Designing a nanobody against a bacterial 5-formyltetrahydrofolate cyclo-ligase

The target is a bacterial 5-formyltetrahydrofolate cyclo-ligase, an enzyme of folate metabolism. The site combines a strand near the C-terminus of the sequence shown with one face of a neighboring helix. Nobody has measured binding here, and every structure and outcome below is a computed prediction.

Target sequence: MVKNKIRKSLLEQGRFLPKDFFDKYNQKIQETALNEIDLVSSKNNLLYFPYKREVKLNLLINEINSNSNNIYMPRIFSDMKMKFNLLSEDSVLKTNRYGIKEIDSPKYLEPSLFNTMFIPLVGVDKYGYRLGYGEGYFDRALEGIRLLKTKPLIVGMGFDYQVINEEFGMEHDMQYDIVITETRILSYL

Starting nanobody: EVQLQASGGGLVQAGGSLRLSCAASGRTGGLLTMAWFRQAPGKEREFVTAINLLSDRTSYTDSVKGRFTISRDNAKNTVYLEMNSLKPEDTAVYYCATTNEYPRDASYFGNADYYWGQGTQVTVSS

Computed backbone of the complex, before any changes:
Amino acid sequence: MVKNKIRKSLLEQGRFLPKDFFDKYNQKIQETALNEIDLVSSKNNLLYFPYKREVKLNLLINEINSNSNNIYMPRIFSDMKMKFNLLSEDSVLKTNRYGIKEIDSPKYLEPSLFNTMFIPLVGVDKYGYRLGYGEGYFDRALEGIRLLKTKPLIVGMGFDYQVINEEFGMEHDMQYDIVITETRILSYL
Amino acid sequence: EVQLQASGGGLVQAGGSLRLSCAASGRTGGLLTMAWFRQAPGKEREFVTAINLLSDRTSYTDSVKGRFTISRDNAKNTVYLEMNSLKPEDTAVYYCATTNEYPRDASYFGNADYYWGQGTQVTVSS
């Protein structure tokens, strides 16, 4: 119940912000990520197709491509699973039942083999627990990933209003290692 | 809980140098900023310098640029402040502080929630 109340409040706050807020800060957030994350040596990267007012990743895509490194995107399946398939120039875009873009690539990568994962958020709590839209796809796909000896760097891309200085996360929720906003970087490592 | 131990303060003549150190112990995971603040008698505590623990980027308040240098010891959880060309107006209690965030703009370093160390007195005589 607490998470549902917070989710509703944050989604409403996002709806009231003017479009030029998002246009103005979209580039700044990505520039911070480019400056602070070593994408040159990051061979396998999870990105996302932005849904609604999620932070765009076009500058990160350009950088990773210029390094000849790999980009994977989320794809959902009817059994409540999420897998990550390789983005190529020939990839065909589809829209899933939630209105989110996916690709049709046959090549998938297990979560543990990523170097860096950029994961969208509705909110993040005091300890780095992610709040999403409530379907739990990332939580299931990334279960236990932070406990691995060799684990991906899990990066949240968001806005300051989505950073909540209260605890609301549950044990099964995924945690970010860092979150980047228009004003700061936060570490939960 | 993280604990910070600042040391290295003392009395020095104007134009002189001092080296402060700040040792972090306890729960140090997730820290992103190590910073120095100072507080002169009767004044508000002010930001002096910070280092980003992920990227090693540094920030300085204008009054100390070119005179003060923040650095860290890779082998230890210790941050140093080298203070050169000291002036009487640098007289203050110096505090080290740490937090899990790093602001984009130096003007916002005072806004974060810090864990604070004990202060160490720096006195610069004319």

Numbering runs sequentially along each chain, with no antibody scheme applied. On the target, the strand runs from R184 to S187, flanked by loop residues T183 and L189, and the helix presents T32, N35 and E36. The nanobody starts with CDR3 lying along the strand, CDR1 near its far end and CDR2 facing E36. Each trial is made on, and compared with, the best design so far, which I call the working design.

Trial 1. The replacements are G30L in CDR1 and R104Y in CDR3. The backbone of G30 hydrogen-bonds to target S187 and L189, while R104 lies against target K28 and T183 and hydrogen-bonds to T32 and to the K28 and T183 backbones. If this pair goes ahead, the working design is predicted to be the better binder. The variant has no reliable placement on the target, so there are no new contacts to read, and either replacement could be responsible.

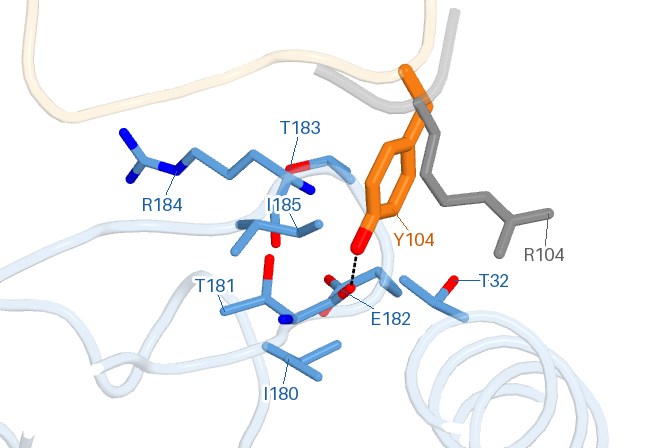
R104Y near target T32, T183 and R184, with the old side chain in gray, the new one in orange and target residues in blue. These views use one predicted model apiece and draw its polar contacts as dashes; some don't hold up in repeat predictions, and the text doesn't count them.

Trial 2. G30L is now tried alone, at the glycine whose backbone meets target S187 and L189. Following this replacement, the target is predicted to be bound worse than by the working design. Again the complex is too uncertain to interpret. Leucine may be too bulky where the backbones approach so closely. It is enough to cause a setback, which leaves the effect of R104Y unknown.

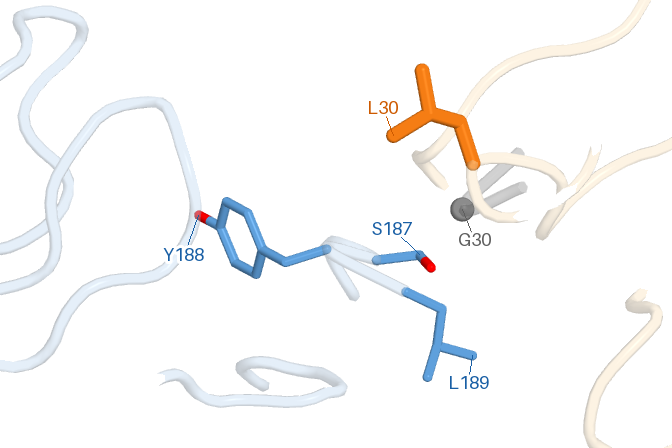
G30L beside target S187, Y188 and L189.

Trial 3. L32Y changes a CDR1 leucine that rests against target I185 and S187. The L32Y variant is expected to lose affinity for the target. No dependable binding mode emerges. My guess is that leucine fits the surface beside I185 in a way that a longer, rigid ring with a polar tip cannot.

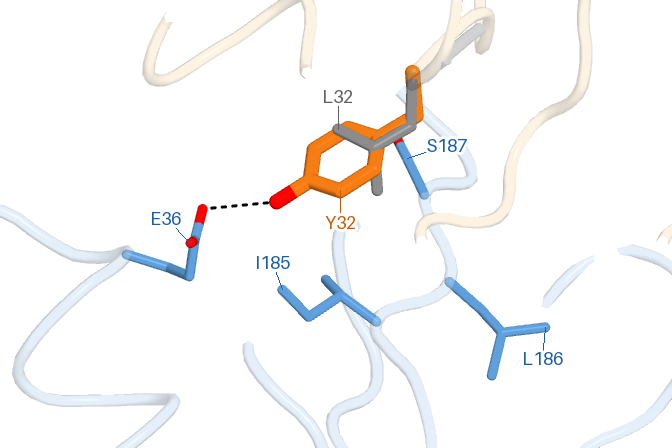
L32Y with target E36, I185, L186 and S187.

Trial 4. R104P puts proline in place of the CDR3 arginine that reaches target K28, T32 and T183. If R104P goes ahead, the working design is expected to remain the stronger binder. The variant's position on the target is unresolved. Proline has neither arginine's hydrogen-bonding side chain nor a backbone NH, and this loop, with P103 directly before it, may be unable to compensate.

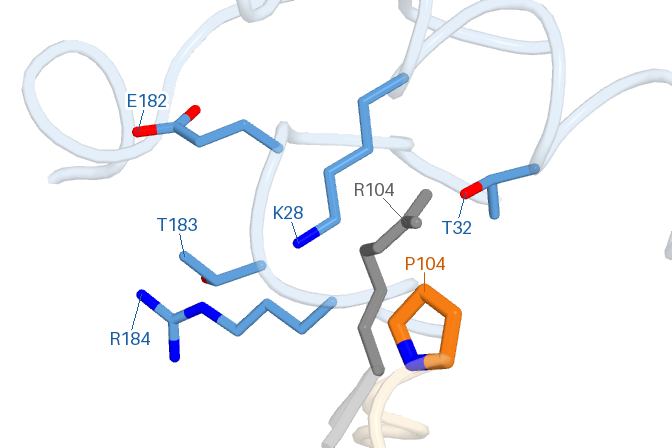
R104P near target K28, T32 and T183.

Trial 5. Y102W and P103Y change adjacent CDR3 residues. Y102 pairs its backbone with that of target I185, and P103 only grazes target T183 and R184. Following these replacements, the target is predicted to be bound better than by the working design, so both are carried forward. W102 keeps the backbone pairing and adds side-chain contact with I185, Y103 lies against R184, and the nanobody's Y108 now reaches T183. Broad aromatic rings plausibly cover the strand better, since they suit both isoleucine and the long arginine side chain. The credit cannot be divided between the two.

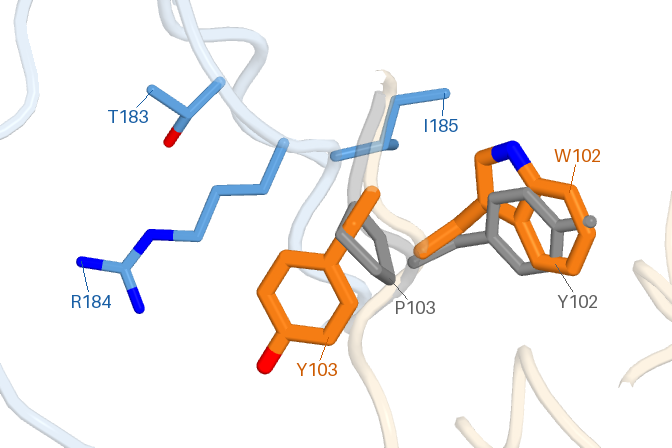
Y102W and P103Y along target T183, R184 and I185.

Trial 6. Y108T shortens the CDR3 tyrosine that has just come to rest on target T183. The Y108T variant is predicted to keep roughly the affinity of the working design, and Y108 stays. Threonine makes no consistent contact with the target, which suggests that the tyrosine's contact contributes little.

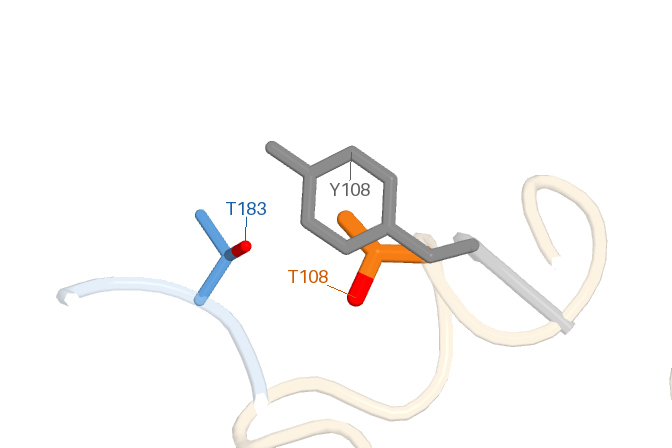
Y108T beside target T183.

Trial 7. N52K changes a CDR2 asparagine that, in the current working design, only brushes target E36. If N52K goes ahead, the working design is predicted to be by far the better binder. The variant finds no convincing pose. Lysine facing glutamate looks attractive on paper, but the long side chain may lack room here, and a charge helps only when it can be positioned properly.

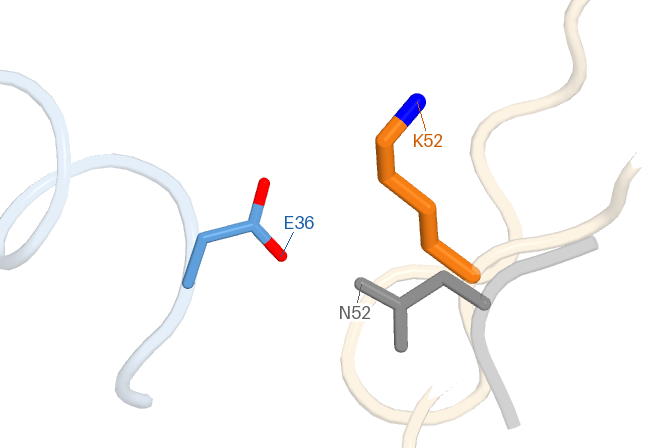
N52K near target E36.

Trial 8. R104K keeps the positive charge in CDR3. The arginine lies against target K28 and hydrogen-bonds to T32 and to the K28 and T183 backbones. Following R104K, modelled binding is weaker than with the working design. Lysine makes only glancing contact with those residues. Arginine's contribution therefore seems to depend on the shape and hydrogen bonding of its guanidinium group more than on charge alone.

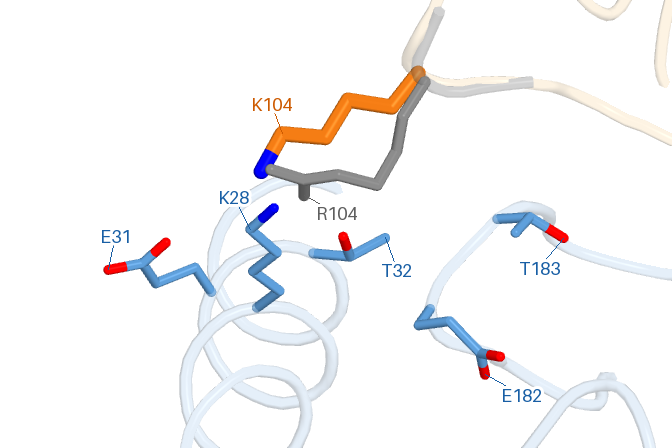
R104K with target K28, T32 and T183.

Trial 9. R104P returns, now beside W102 and Y103, and removes the same arginine contacts with target K28, T32 and T183. The R104P variant is predicted to gain a great deal of affinity, and it becomes the working design. Proline sits against T32, and the hydrogen bonds at this position are gone. The contacts alone do not explain the gain, but proline may stiffen the remodelled loop in a shape that fits. The only difference from trial 4 is the pair at 102 and 103, so those neighbors evidently decide whether proline helps.

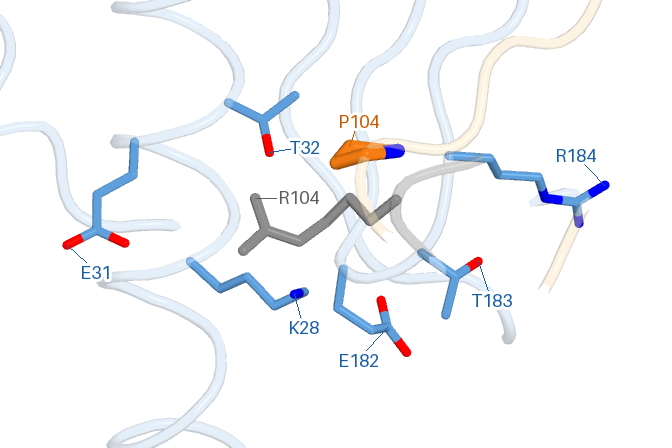
R104P with target K28, T32, T183 and R184.

Trial 10. R57S removes a CDR2 arginine that forms a salt bridge with target E36 and a hydrogen bond to the backbone of target N35. Following R57S, the target is predicted to be bound far better than by the working design, and the serine is kept. S57 hydrogen-bonds to E36, the nanobody's S55 settles against that glutamate, and W102 both touches it and hydrogen-bonds to it. The nanobody's E101 loses some close contact with target R184 but retains their salt bridge. Removing the long arginine probably lets several shorter-reaching groups close around E36.

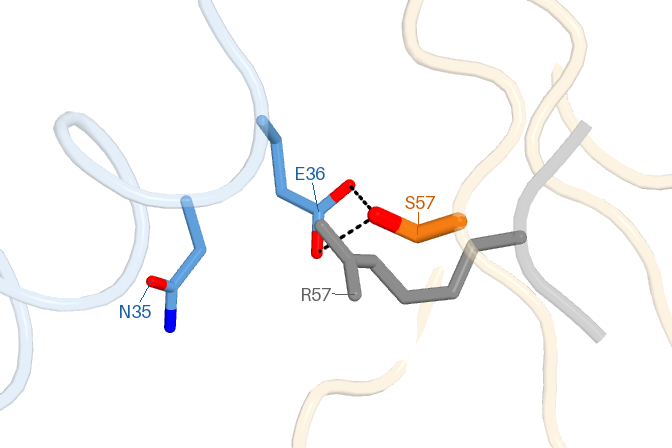
R57S beside target N35 and E36.

Trial 11. G30S in CDR1 is combined with S55G in CDR2. G30 makes its backbone bonds to target S187 and L189, and S55 touches and hydrogen-bonds to target E36. This variant is expected to lose much of the working design's affinity. It cannot be placed on the target with confidence. Glycine at 55 removes a hydroxyl and may loosen CDR2, but this trial cannot separate that from the effect of S30.

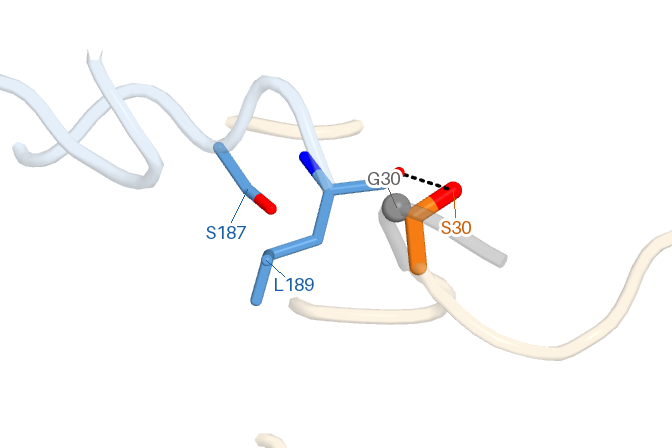
G30S near target S187 and L189.

Trial 12. G30S is paired with E101A. Besides the G30 backbone bonds to target S187 and L189, this involves a CDR3 glutamate that forms a salt bridge with target R184 and lies against L186. If the pair goes ahead, the working design is predicted to bind far better than the variant. S30 keeps the bond to S187 but loses the one to L189, and A101 only skims I185 and L186. Weakening contacts at both ends of the strand could account for the size of the drop.

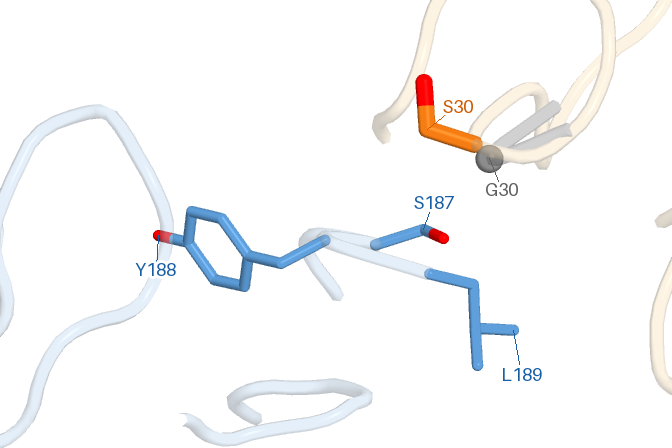
G30S with target S187, Y188 and L189.

Trial 13. The replacements are L54I in CDR2 and N100S in CDR3. L54 lightly touches target E36 and I178, while N100 pairs backbones with target S187 and also bonds to that backbone through its side chain. Following these replacements, predicted binding is far weaker than with the working design. I54 remains marginal, now also grazing L189, and S100 keeps only the backbone pairing. Serine may be too short to stand in for the asparagine amide, although a cost from the branched isoleucine cannot be excluded.

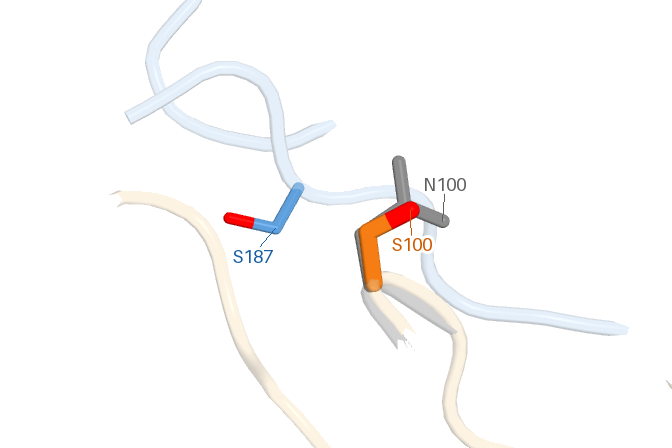
N100S beside target S187.

Trial 14. G30S is tried with N52S. G30 bonds through its backbone to target S187 and L189, and N52 now hydrogen-bonds to target E36. The variant is expected to hold about the same affinity as the working design, so neither replacement is adopted. S52 preserves the bond to E36, and S30 keeps the bond to S187 while resting against L189 instead of bonding to it. The nanobody's L54 and P104 gain contact with target I185 and T183, respectively. Serine at 30 is thus tolerable in this company, which casts suspicion on its partners in trials 11 and 12, though N52S could be masking a cost.

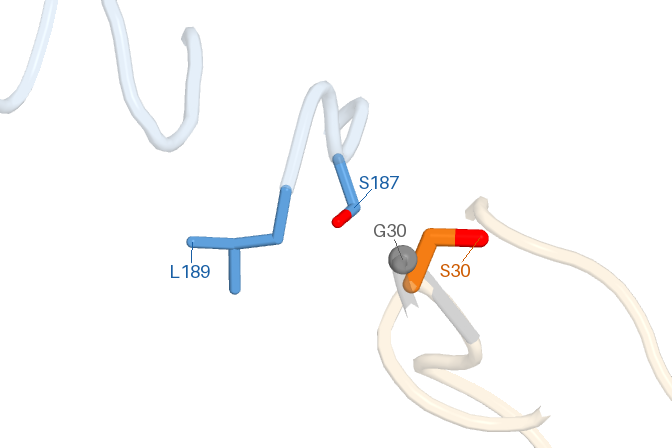
G30S next to target S187 and L189.

Trial 15. E101A is tried alone, removing the glutamate that pairs with target R184 and lies against L186. If E101A goes ahead, the working design is predicted to stay the better binder. Alanine makes only faint contact with I185 and L186, so the lost salt bridge and packing are the likely causes. The drop is smaller than in trial 12, suggesting that G30S adds a penalty there.

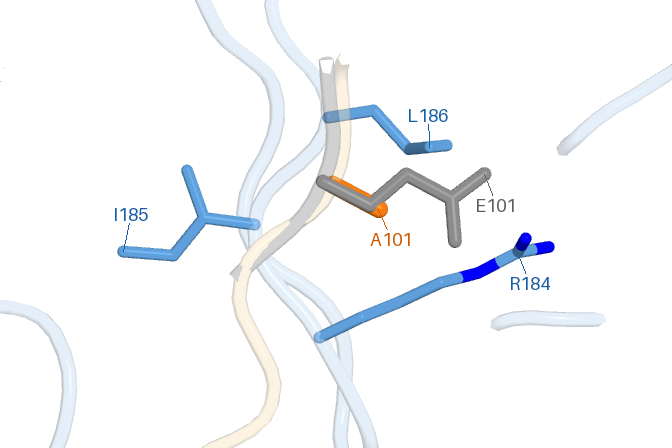
E101A with target R184, I185 and L186.

Trial 16. G29S changes a CDR1 glycine that just grazes target L189. Following G29S, the target is predicted to be bound about as well as by the working design, which is retained. Serine grazes L189 too, so this position at the rim seems to accept a small side chain without profiting from it.

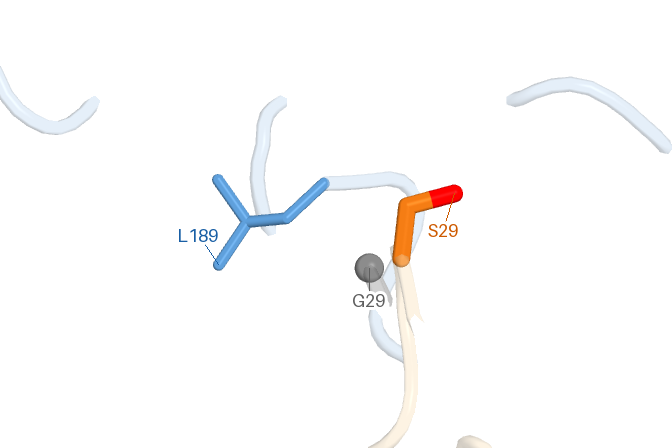
G29S near target L189.

Trial 17. D56G removes a CDR2 aspartate that has no lasting contact with the target. The D56G variant is expected to keep approximately the working design's affinity, and it is not carried forward. Glycine makes no regular contact either. Although it sits between S55 and S57, which both engage target E36, this side chain appears dispensable.

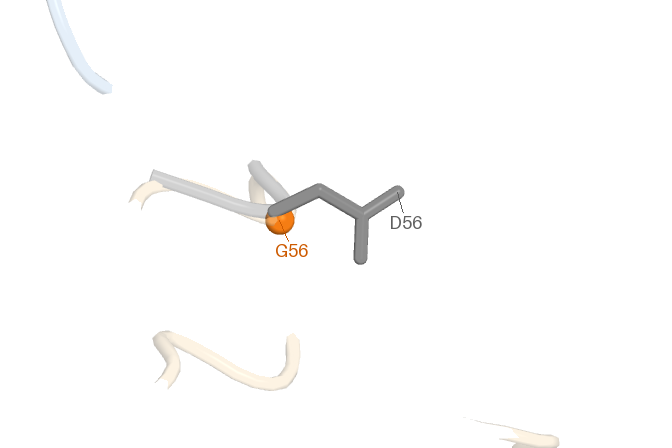
D56G, with no target residue close enough to be drawn.

Trial 18. P104S replaces the CDR3 proline that rests on target T32. If P104S goes ahead, the working design is predicted to be the stronger binder. Serine gives up the T32 contact and hydrogen-bonds to the backbone of T183, using its own backbone as well as its side chain. Those bonds apparently do not repay the loss of proline's packing and rigidity, in keeping with trial 9.

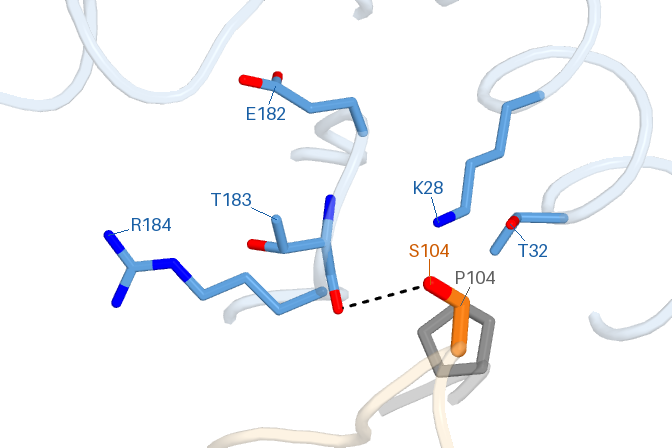
P104S with target K28, T32 and T183.

The best design overall is the one from trial 10, carrying R57S, Y102W, P103Y and R104P. It is predicted to bind far better than the starting nanobody, and its interface is modelled with confidence.

Final nanobody: EVQLQASGGGLVQAGGSLRLSCAASGRTGGLLTMAWFRQAPGKEREFVTAINLLSDSTSYTDSVKGRFTISRDNAKNTVYLEMNSLKPEDTAVYYCATTNEWYPDASYFGNADYYWGQGTQVTVSS

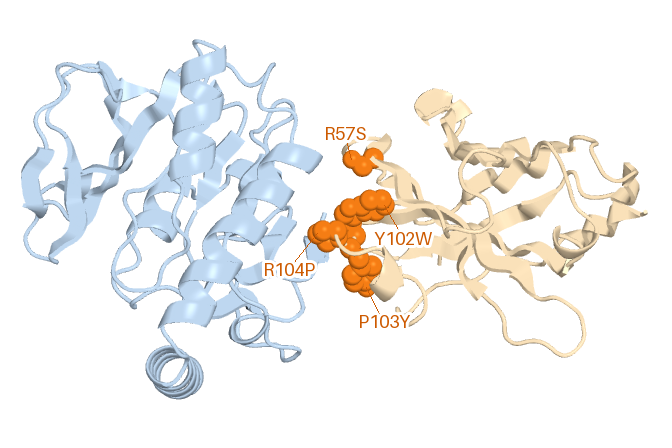
The final complex, with the target in pale blue, the nanobody in pale orange and the side chains that differ from the start as orange spheres.

Along the target strand, the predictions favor backbone pairing from nanobody positions 100 and 102, supported by well-fitted side chains. Glutamate at 101 suits target R184, and leucine at 32 suits target I185 and S187. Tryptophan at 102 and tyrosine at 103 help as a pair, and only with them in place is proline at 104 favored against target T32. Asparagine at 100 and glycine at 30 are the safest choices near target S187, although N100 is never changed alone.

Around target E36, the predictions favor compact, neutral hydrogen-bonding side chains at nanobody positions 52, 55 and 57, joined by W102. They disfavor long positive side chains at 52 or 57, leucine at 30, tyrosine at 32, alanine at 101, and lysine or serine at 104. Positions 29, 56 and 108 appear tolerant of the replacements tried.